Designing a minibinder for a Fusobacteriota response regulatory domain

The target was a response regulatory domain-containing protein from Fusobacteriota.

Target sequence: MKKILIIDDDDNIRRLLKSTLAGIAEVYEADFGKLGFNIFREESPDMILLDIMLPDTSGVELLQKIRDEDMDVKVVMITAYETIKSVIEIMNLKISGYITKPFIVRDVRQKISKLLES

Starting binder: NKKIAVLKQIIKLLSEAKSEDEIEFVVVLLVLLAKFFNPDEFKEFFGEYLVRRRKKKKKDRKQRKIIREAYEKVIEMMEKQAEKAQ

Predicted complex (target, then binder):
Amino acid sequence: MKKILIIDDDDNIRRLLKSTLAGIAEVYEADFGKLGFNIFREESPDMILLDIMLPDTSGVELLQKIRDEDMDVKVVMITAYETIKSVIEIMNLKISGYITKPFIVRDVRQKISKLLES
Amino acid sequence: NKKIAVLKQIIKLLSEAKSEDEIEFVVVLLVLLAKFFNPDEFKEFFGEYLVRRRKKKKKDRKQRKIIREAYEKVIEMMEKQAEKAQ
């Protein structure tokens, strides 16, 4: 079974995403960046859903640290703003996609299922 | 020029921001971009925004203060980075 790590400090968002991914992945959760990084190293997830606004760091800085260790793990950014796409592009950070807040559960499930197959 | 286009997009987001959460998000984006600009480039594009915002009514004062503080912090970071590169 594929492993997905969700890093988002919003309890409601994490619960919604966990429910959305039920049956297609084993879900791990972190509510701040340092915990998320530790779980990434321990569990070697197939995909990370990563929020930009974390209490201890930005998700973009966390993505940088992840890419220092693993260039292949699939990362999907969770964002309220499309402008983050341009910032990540300038920083030359590899990602697999974006989930824009607010999101539709069905669209997220379809997107994540497709990305896990590739 | 691509980094300049992104900076202009972020300044536009800042001009449209209505809440402290939205402003904080935009400030995070500006801090992330700080290492890709020199102070003169940043001042050229963001400085023009600050001049236009000074002409706004006083009810924007709190937001204007937050934005100015963010601008000054980013400039300070850019200047420290430029000194380090020498």

All structures and effects on binding described here were computed, not measured.

Under F25->L + F36->Y, predicted binding was essentially unaffected, and the starting design remained the baseline. The smaller L25, in the binder's second helix, still packed against target I52, M53 and Y81. Y36, like phenylalanine, covered target I90 and M91.

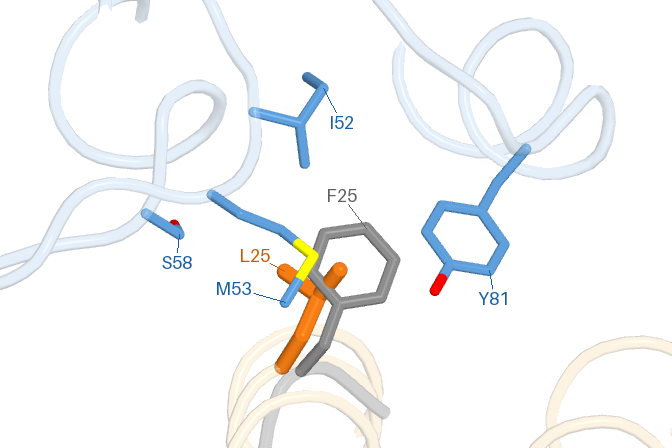
F25->L near target I52, M53, S58 and Y81, with the old binder overlaid on the new pose, the old side chain gray, the new one orange and target residues blue. Here and below, any dashes link polar atoms that lie close in one sampled model; the description keeps to bonds found in a majority of the models.

For F25->W + F36->R, the prediction was that binding went down. The binder could not be placed reliably, so no contacts could be compared. Extra bulk or a charge against these largely nonpolar surfaces may have been responsible.

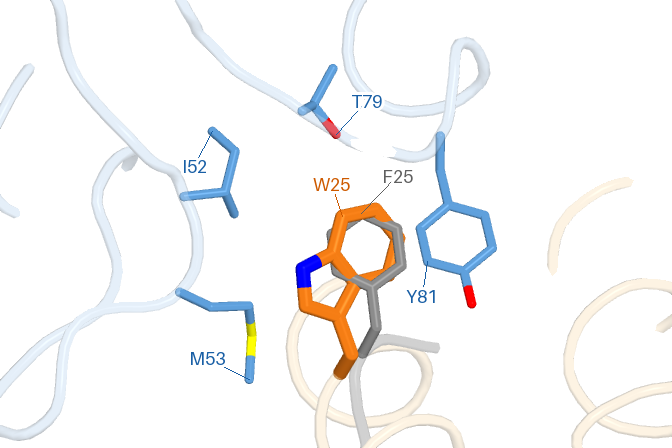
F25->W near target I52, M53, T79 and Y81.

Predicted affinity after V6->T + L13->D + V26->F stood above the baseline's, and all three mutations were kept. In the first helix, T6 preserved valine's packing on target S86 and I90, while D13 replaced a nonpolar contact with a hydrogen bond to target T83. F26 reached target Y81, which valine had not steadily touched. Their separate contributions were unresolved.

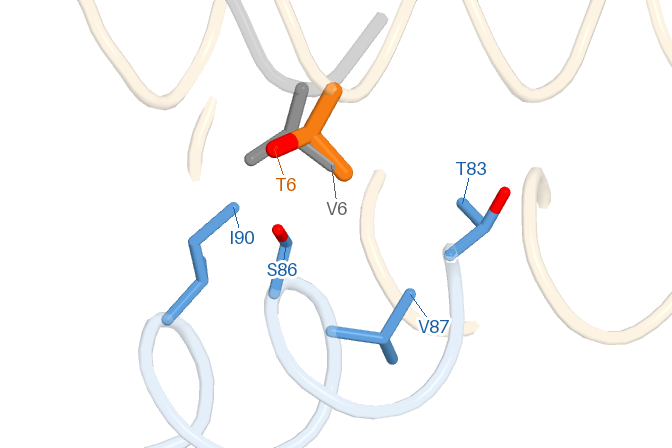
V6->T near target T83, S86, V87 and I90.

Relative to this new baseline, F36->Y + R54->K made the modelled interaction neither stronger nor weaker, and neither was adopted. Tyrosine again matched phenylalanine on target I90 and M91. Position 54, in the third helix, had no lasting target contact with either residue.

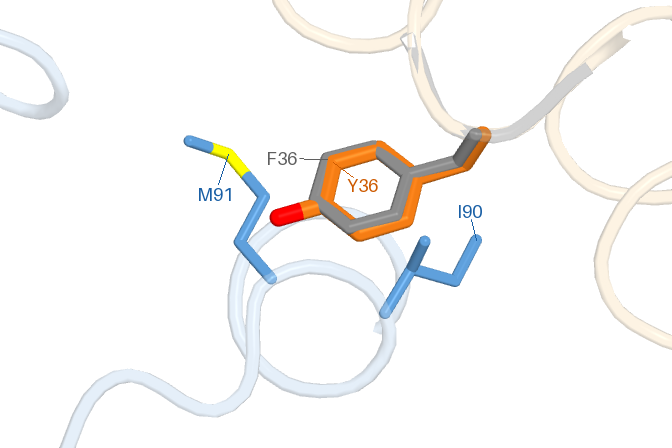
F36->Y near target I90 and M91.

With T6->V + D13->N + F25->I, binding would probably be little changed, so the baseline stayed. V6 packed as threonine had, and N13 kept the hydrogen bond to target T83, suggesting that this bond needed no charge. I25 held target M53 and Y81 but lost I52 and I84.

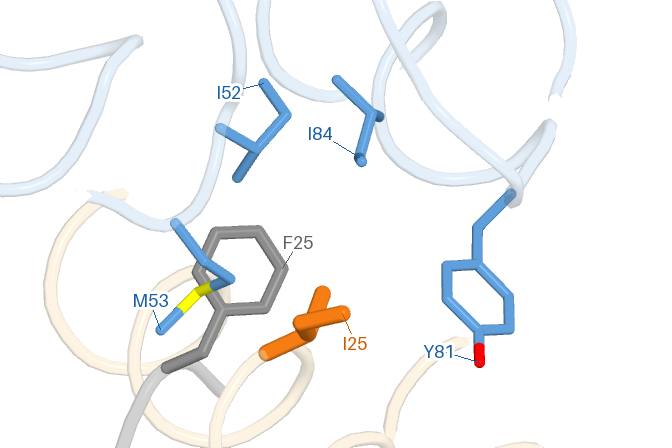
F25->I near target I52, M53, Y81 and I84.

Predicted affinity for the L29->F + F36->V variant went down. In the second helix, F29 added target T83 to leucine's contacts with I84 and V87. The short V36 kept target I90 but lost M91, one possible cost.

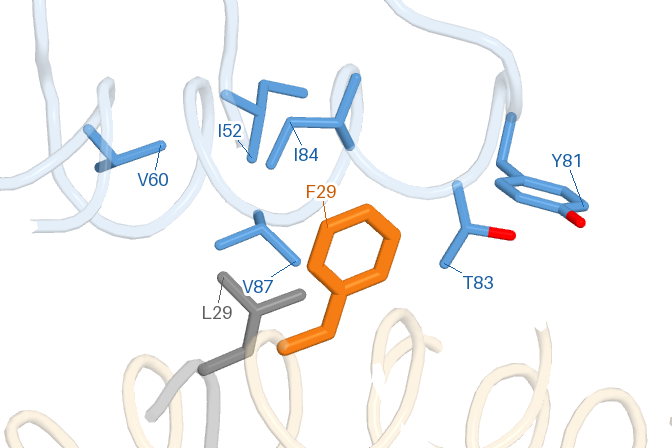
L29->F near target I52, V60, Y81, T83, I84 and V87.

Under L29->I + L32->A, computed binding was worse. I29 traded target I84 for T83, and A32 retained only V60 of leucine's target partners V60, E61 and M91. Binder E22 also lost its hydrogen bond to target Y81. The loss of leucine's reach at these neighboring positions may have loosened the fit.

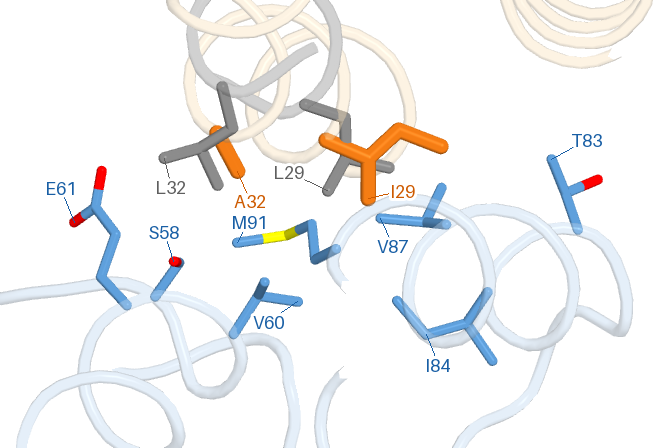
L29->I + L32->A near target S58, V60, E61, T83, I84, V87 and M91.

For D21->R + F36->Y, the forecast was that binding went up, and the pair entered the baseline. D21 had only grazed target M53, whereas R21 packed on it, hydrogen-bonded to its backbone and formed a salt bridge with target D9. Y36 still covered target I90 and M91. Because tyrosine had appeared neutral earlier, arginine was the likelier contributor.

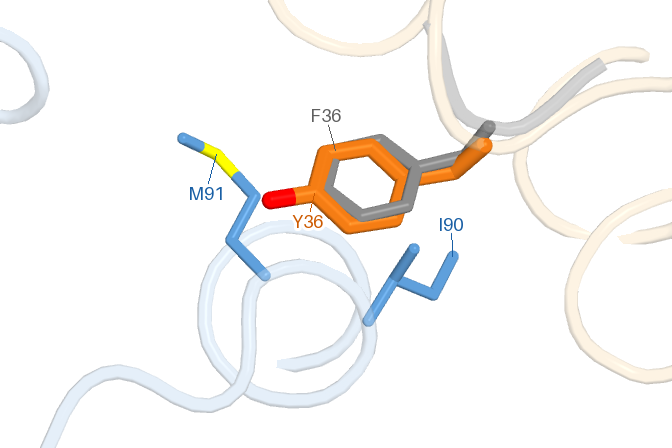
F36->Y near target I90 and M91.

Modelled affinity after K3->V + K35->P stood above the baseline's, and both were carried forward. V3 touched target I90 as lysine had, and neither residue at binder position 35 steadily engaged the target. Binder L29 gained target T83, but R21 lost its salt bridge and hydrogen bond, so the contacts did not readily explain the gain.

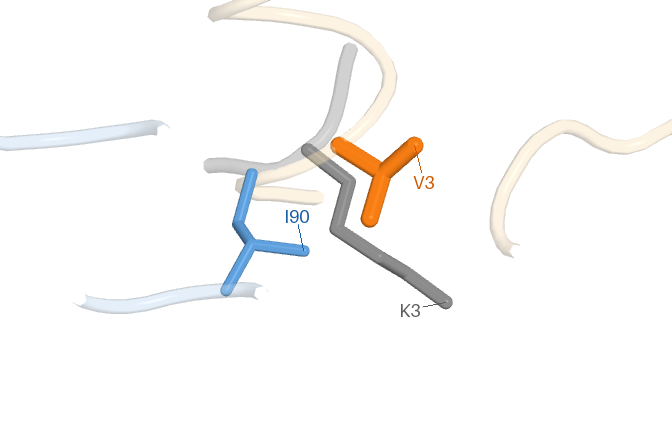
K3->V near target I90.

Relative to that baseline, Q9->Y + F25->N made the predicted interaction weaker. Y9 packed on target T83, which glutamine had only brushed, and binder R21 recovered its polar bonds. However, N25 kept only target M53, losing I52 and Y81. A small polar side chain probably suited this hydrophobic patch poorly.

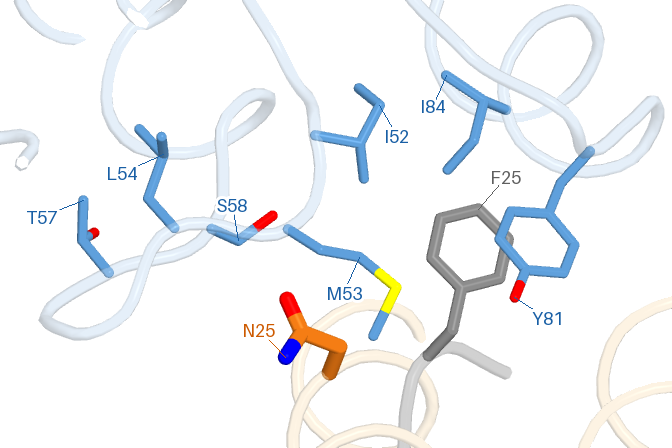
F25->N near target I52, M53, L54, T57, S58, Y81 and I84.

With R21->E + L29->F, binding would probably be compromised. E21 still packed on target M53, but brought a negative charge to a position that could reach the target's acidic D9. F29 added target I52 to leucine's contacts, yet for a second time its wider reach came with no overall benefit.

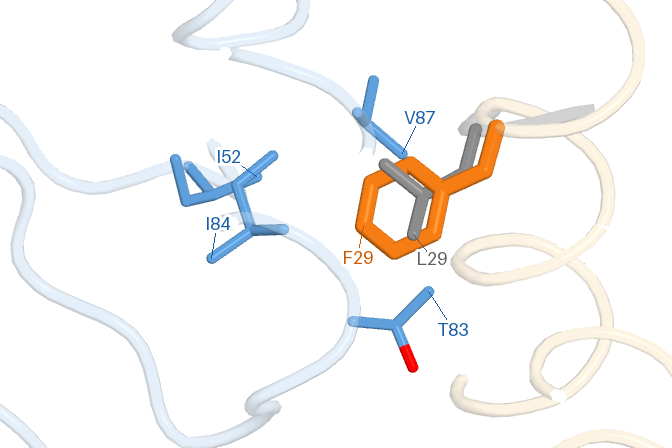
L29->F near target I52, T83, I84 and V87.

Predicted affinity for the K2->L + Q9->N variant went up, making it the baseline. L2 gave up lysine's salt bridge with target E89 but packed on S86 as well as E89 and I90. N9, like glutamine, hardly met target T83. Elsewhere, binder T6 gained a hydrogen bond to target S86, and R21 regained its salt bridge with target D9, suggesting a subtle reseating of the helices.

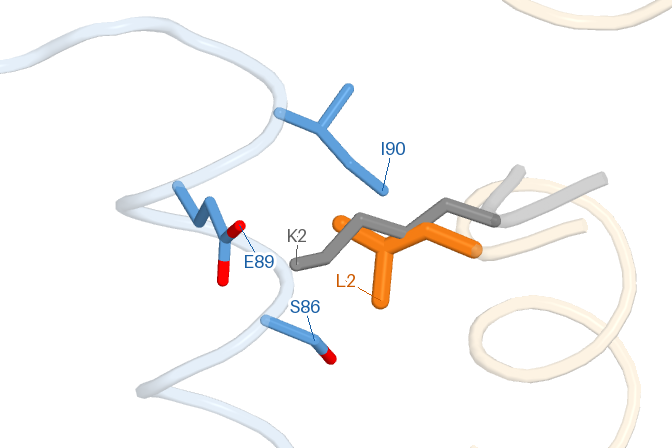
K2->L near target S86, E89 and I90.

Under N9->L + I10->F + F25->L, modelled binding was worse. L9 now packed on target E82 and T83, and F10 on T83 and V87, but L25 lost target S58, Y81 and I84. Binder positions 2, 3 and 6 also shed contacts. Since L25 had been tolerated before, added bulk may have displaced the first helix.

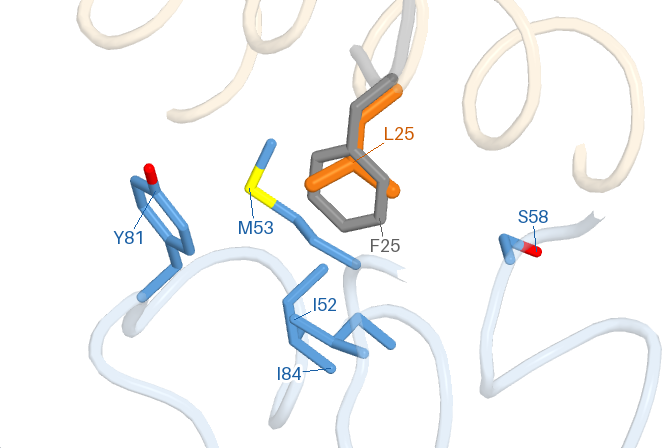
F25->L near target I52, M53, S58, Y81 and I84.

For T6->L + L32->Y, the prediction was that binding fell sharply. L6 reached target V87 but could not make threonine's hydrogen bond to S86. Y32 hydrogen-bonded to target E61 while losing V60 and M91. Both larger side chains may have fitted poorly, as binder L2, V3 and L29 lost contacts too.

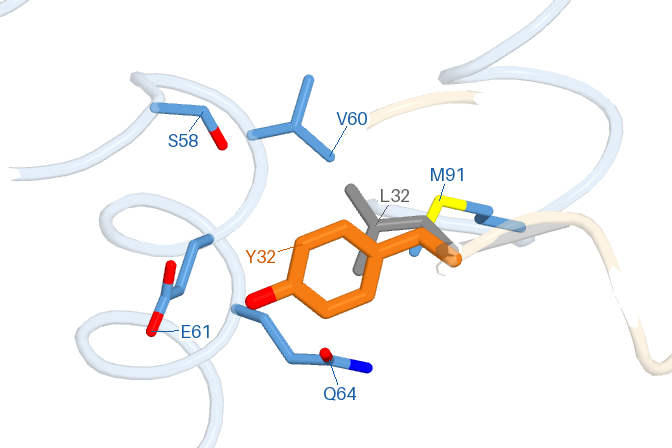
L32->Y near target S58, V60, E61, Q64 and M91.

Computed affinity after L2->I + N9->H + L33->A stood far below the baseline's. I2 kept leucine's partners, and H9 packed on target T83. L33, in the second helix, had spanned target V87, I90 and M91, whereas alanine scarcely reached I90. That lost hydrophobic packing was the most plausible cause, although it was not tested alone.

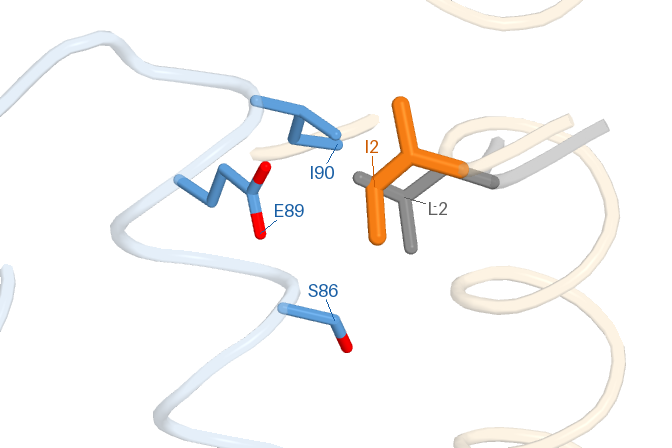
L2->I near target S86, E89 and I90.

Relative to the baseline, N9->L + L32->I made the predicted interaction weaker. L9 packed on target T83, and I32 retained target V60, E61 and M91. However, binder L2, F25 and L33 lost target S86, S58 and M91, respectively, hinting that the altered shapes disturbed packing across the interface.

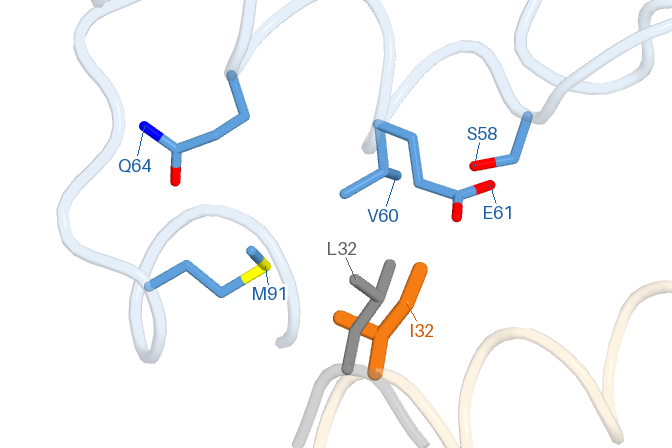
L32->I near target S58, V60, E61, Q64 and M91.

With F25->L + V28->N, binding would probably be about the same, and the baseline was retained. L25 kept target I52, M53 and Y81 but lost S58 and I84. In place of valine's packing on target E61, N28 hydrogen-bonded to S58 and E61, perhaps compensating.

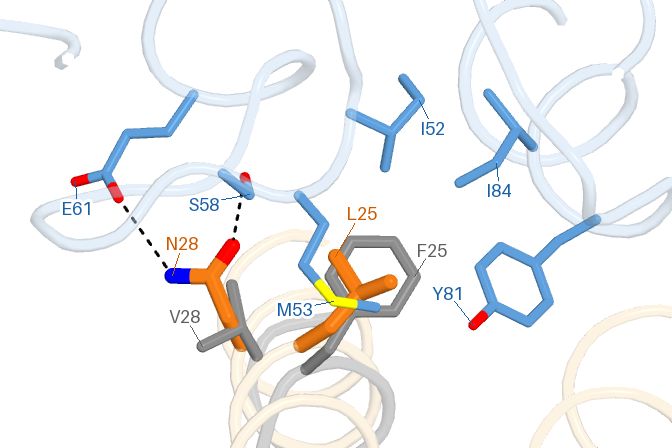
F25->L + V28->N near target I52, M53, S58, E61, Y81 and I84.

The best design was therefore the K2->L + Q9->N variant, which also carried K3->V + V6->T + L13->D + D21->R + V26->F + K35->P + F36->Y. It had a confidently modelled interface and was predicted to bind far better than the starting design.

Final binder: NLVIATLKNIIKDLSEAKSEREIEFFVVLLVLLAPYFNPDEFKEFFGEYLVRRRKKKKKDRKQRKIIREAYEKVIEMMEKQAEKAQ

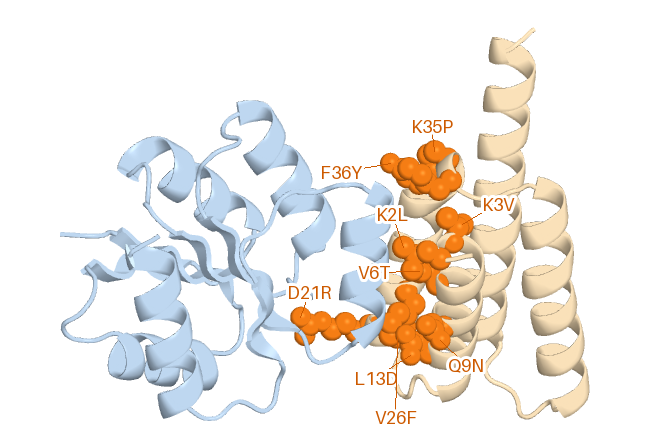
The whole final complex, with the target pale blue, the binder pale orange and side chains differing from the start as orange spheres.

Overall, the predictions favored a hydrophobic face on the binder's second helix: leucines at 29, 32 and 33 against target V60, I84, V87, I90 and M91, and an aromatic ring at 36 over I90 and M91. Position 25 suited phenylalanine against target I52, M53 and Y81, with leucine or isoleucine tolerated in some combinations, and F26 added packing on Y81. On the first helix, the favored designs placed L2, V3 and T6 along target S86, E89 and I90. Polar contacts completed the interface, with aspartate or asparagine at binder position 13 for target T83, E22 for Y81, and arginine at 21 for D9 and M53.

The predictions disfavored variants that replaced the three leucines, enlarged position 6, put bulky residues at 9, or introduced glutamate at 21, tryptophan or asparagine at 25, or arginine or valine at 36. These mutations always came with others, so each warning remained an inference.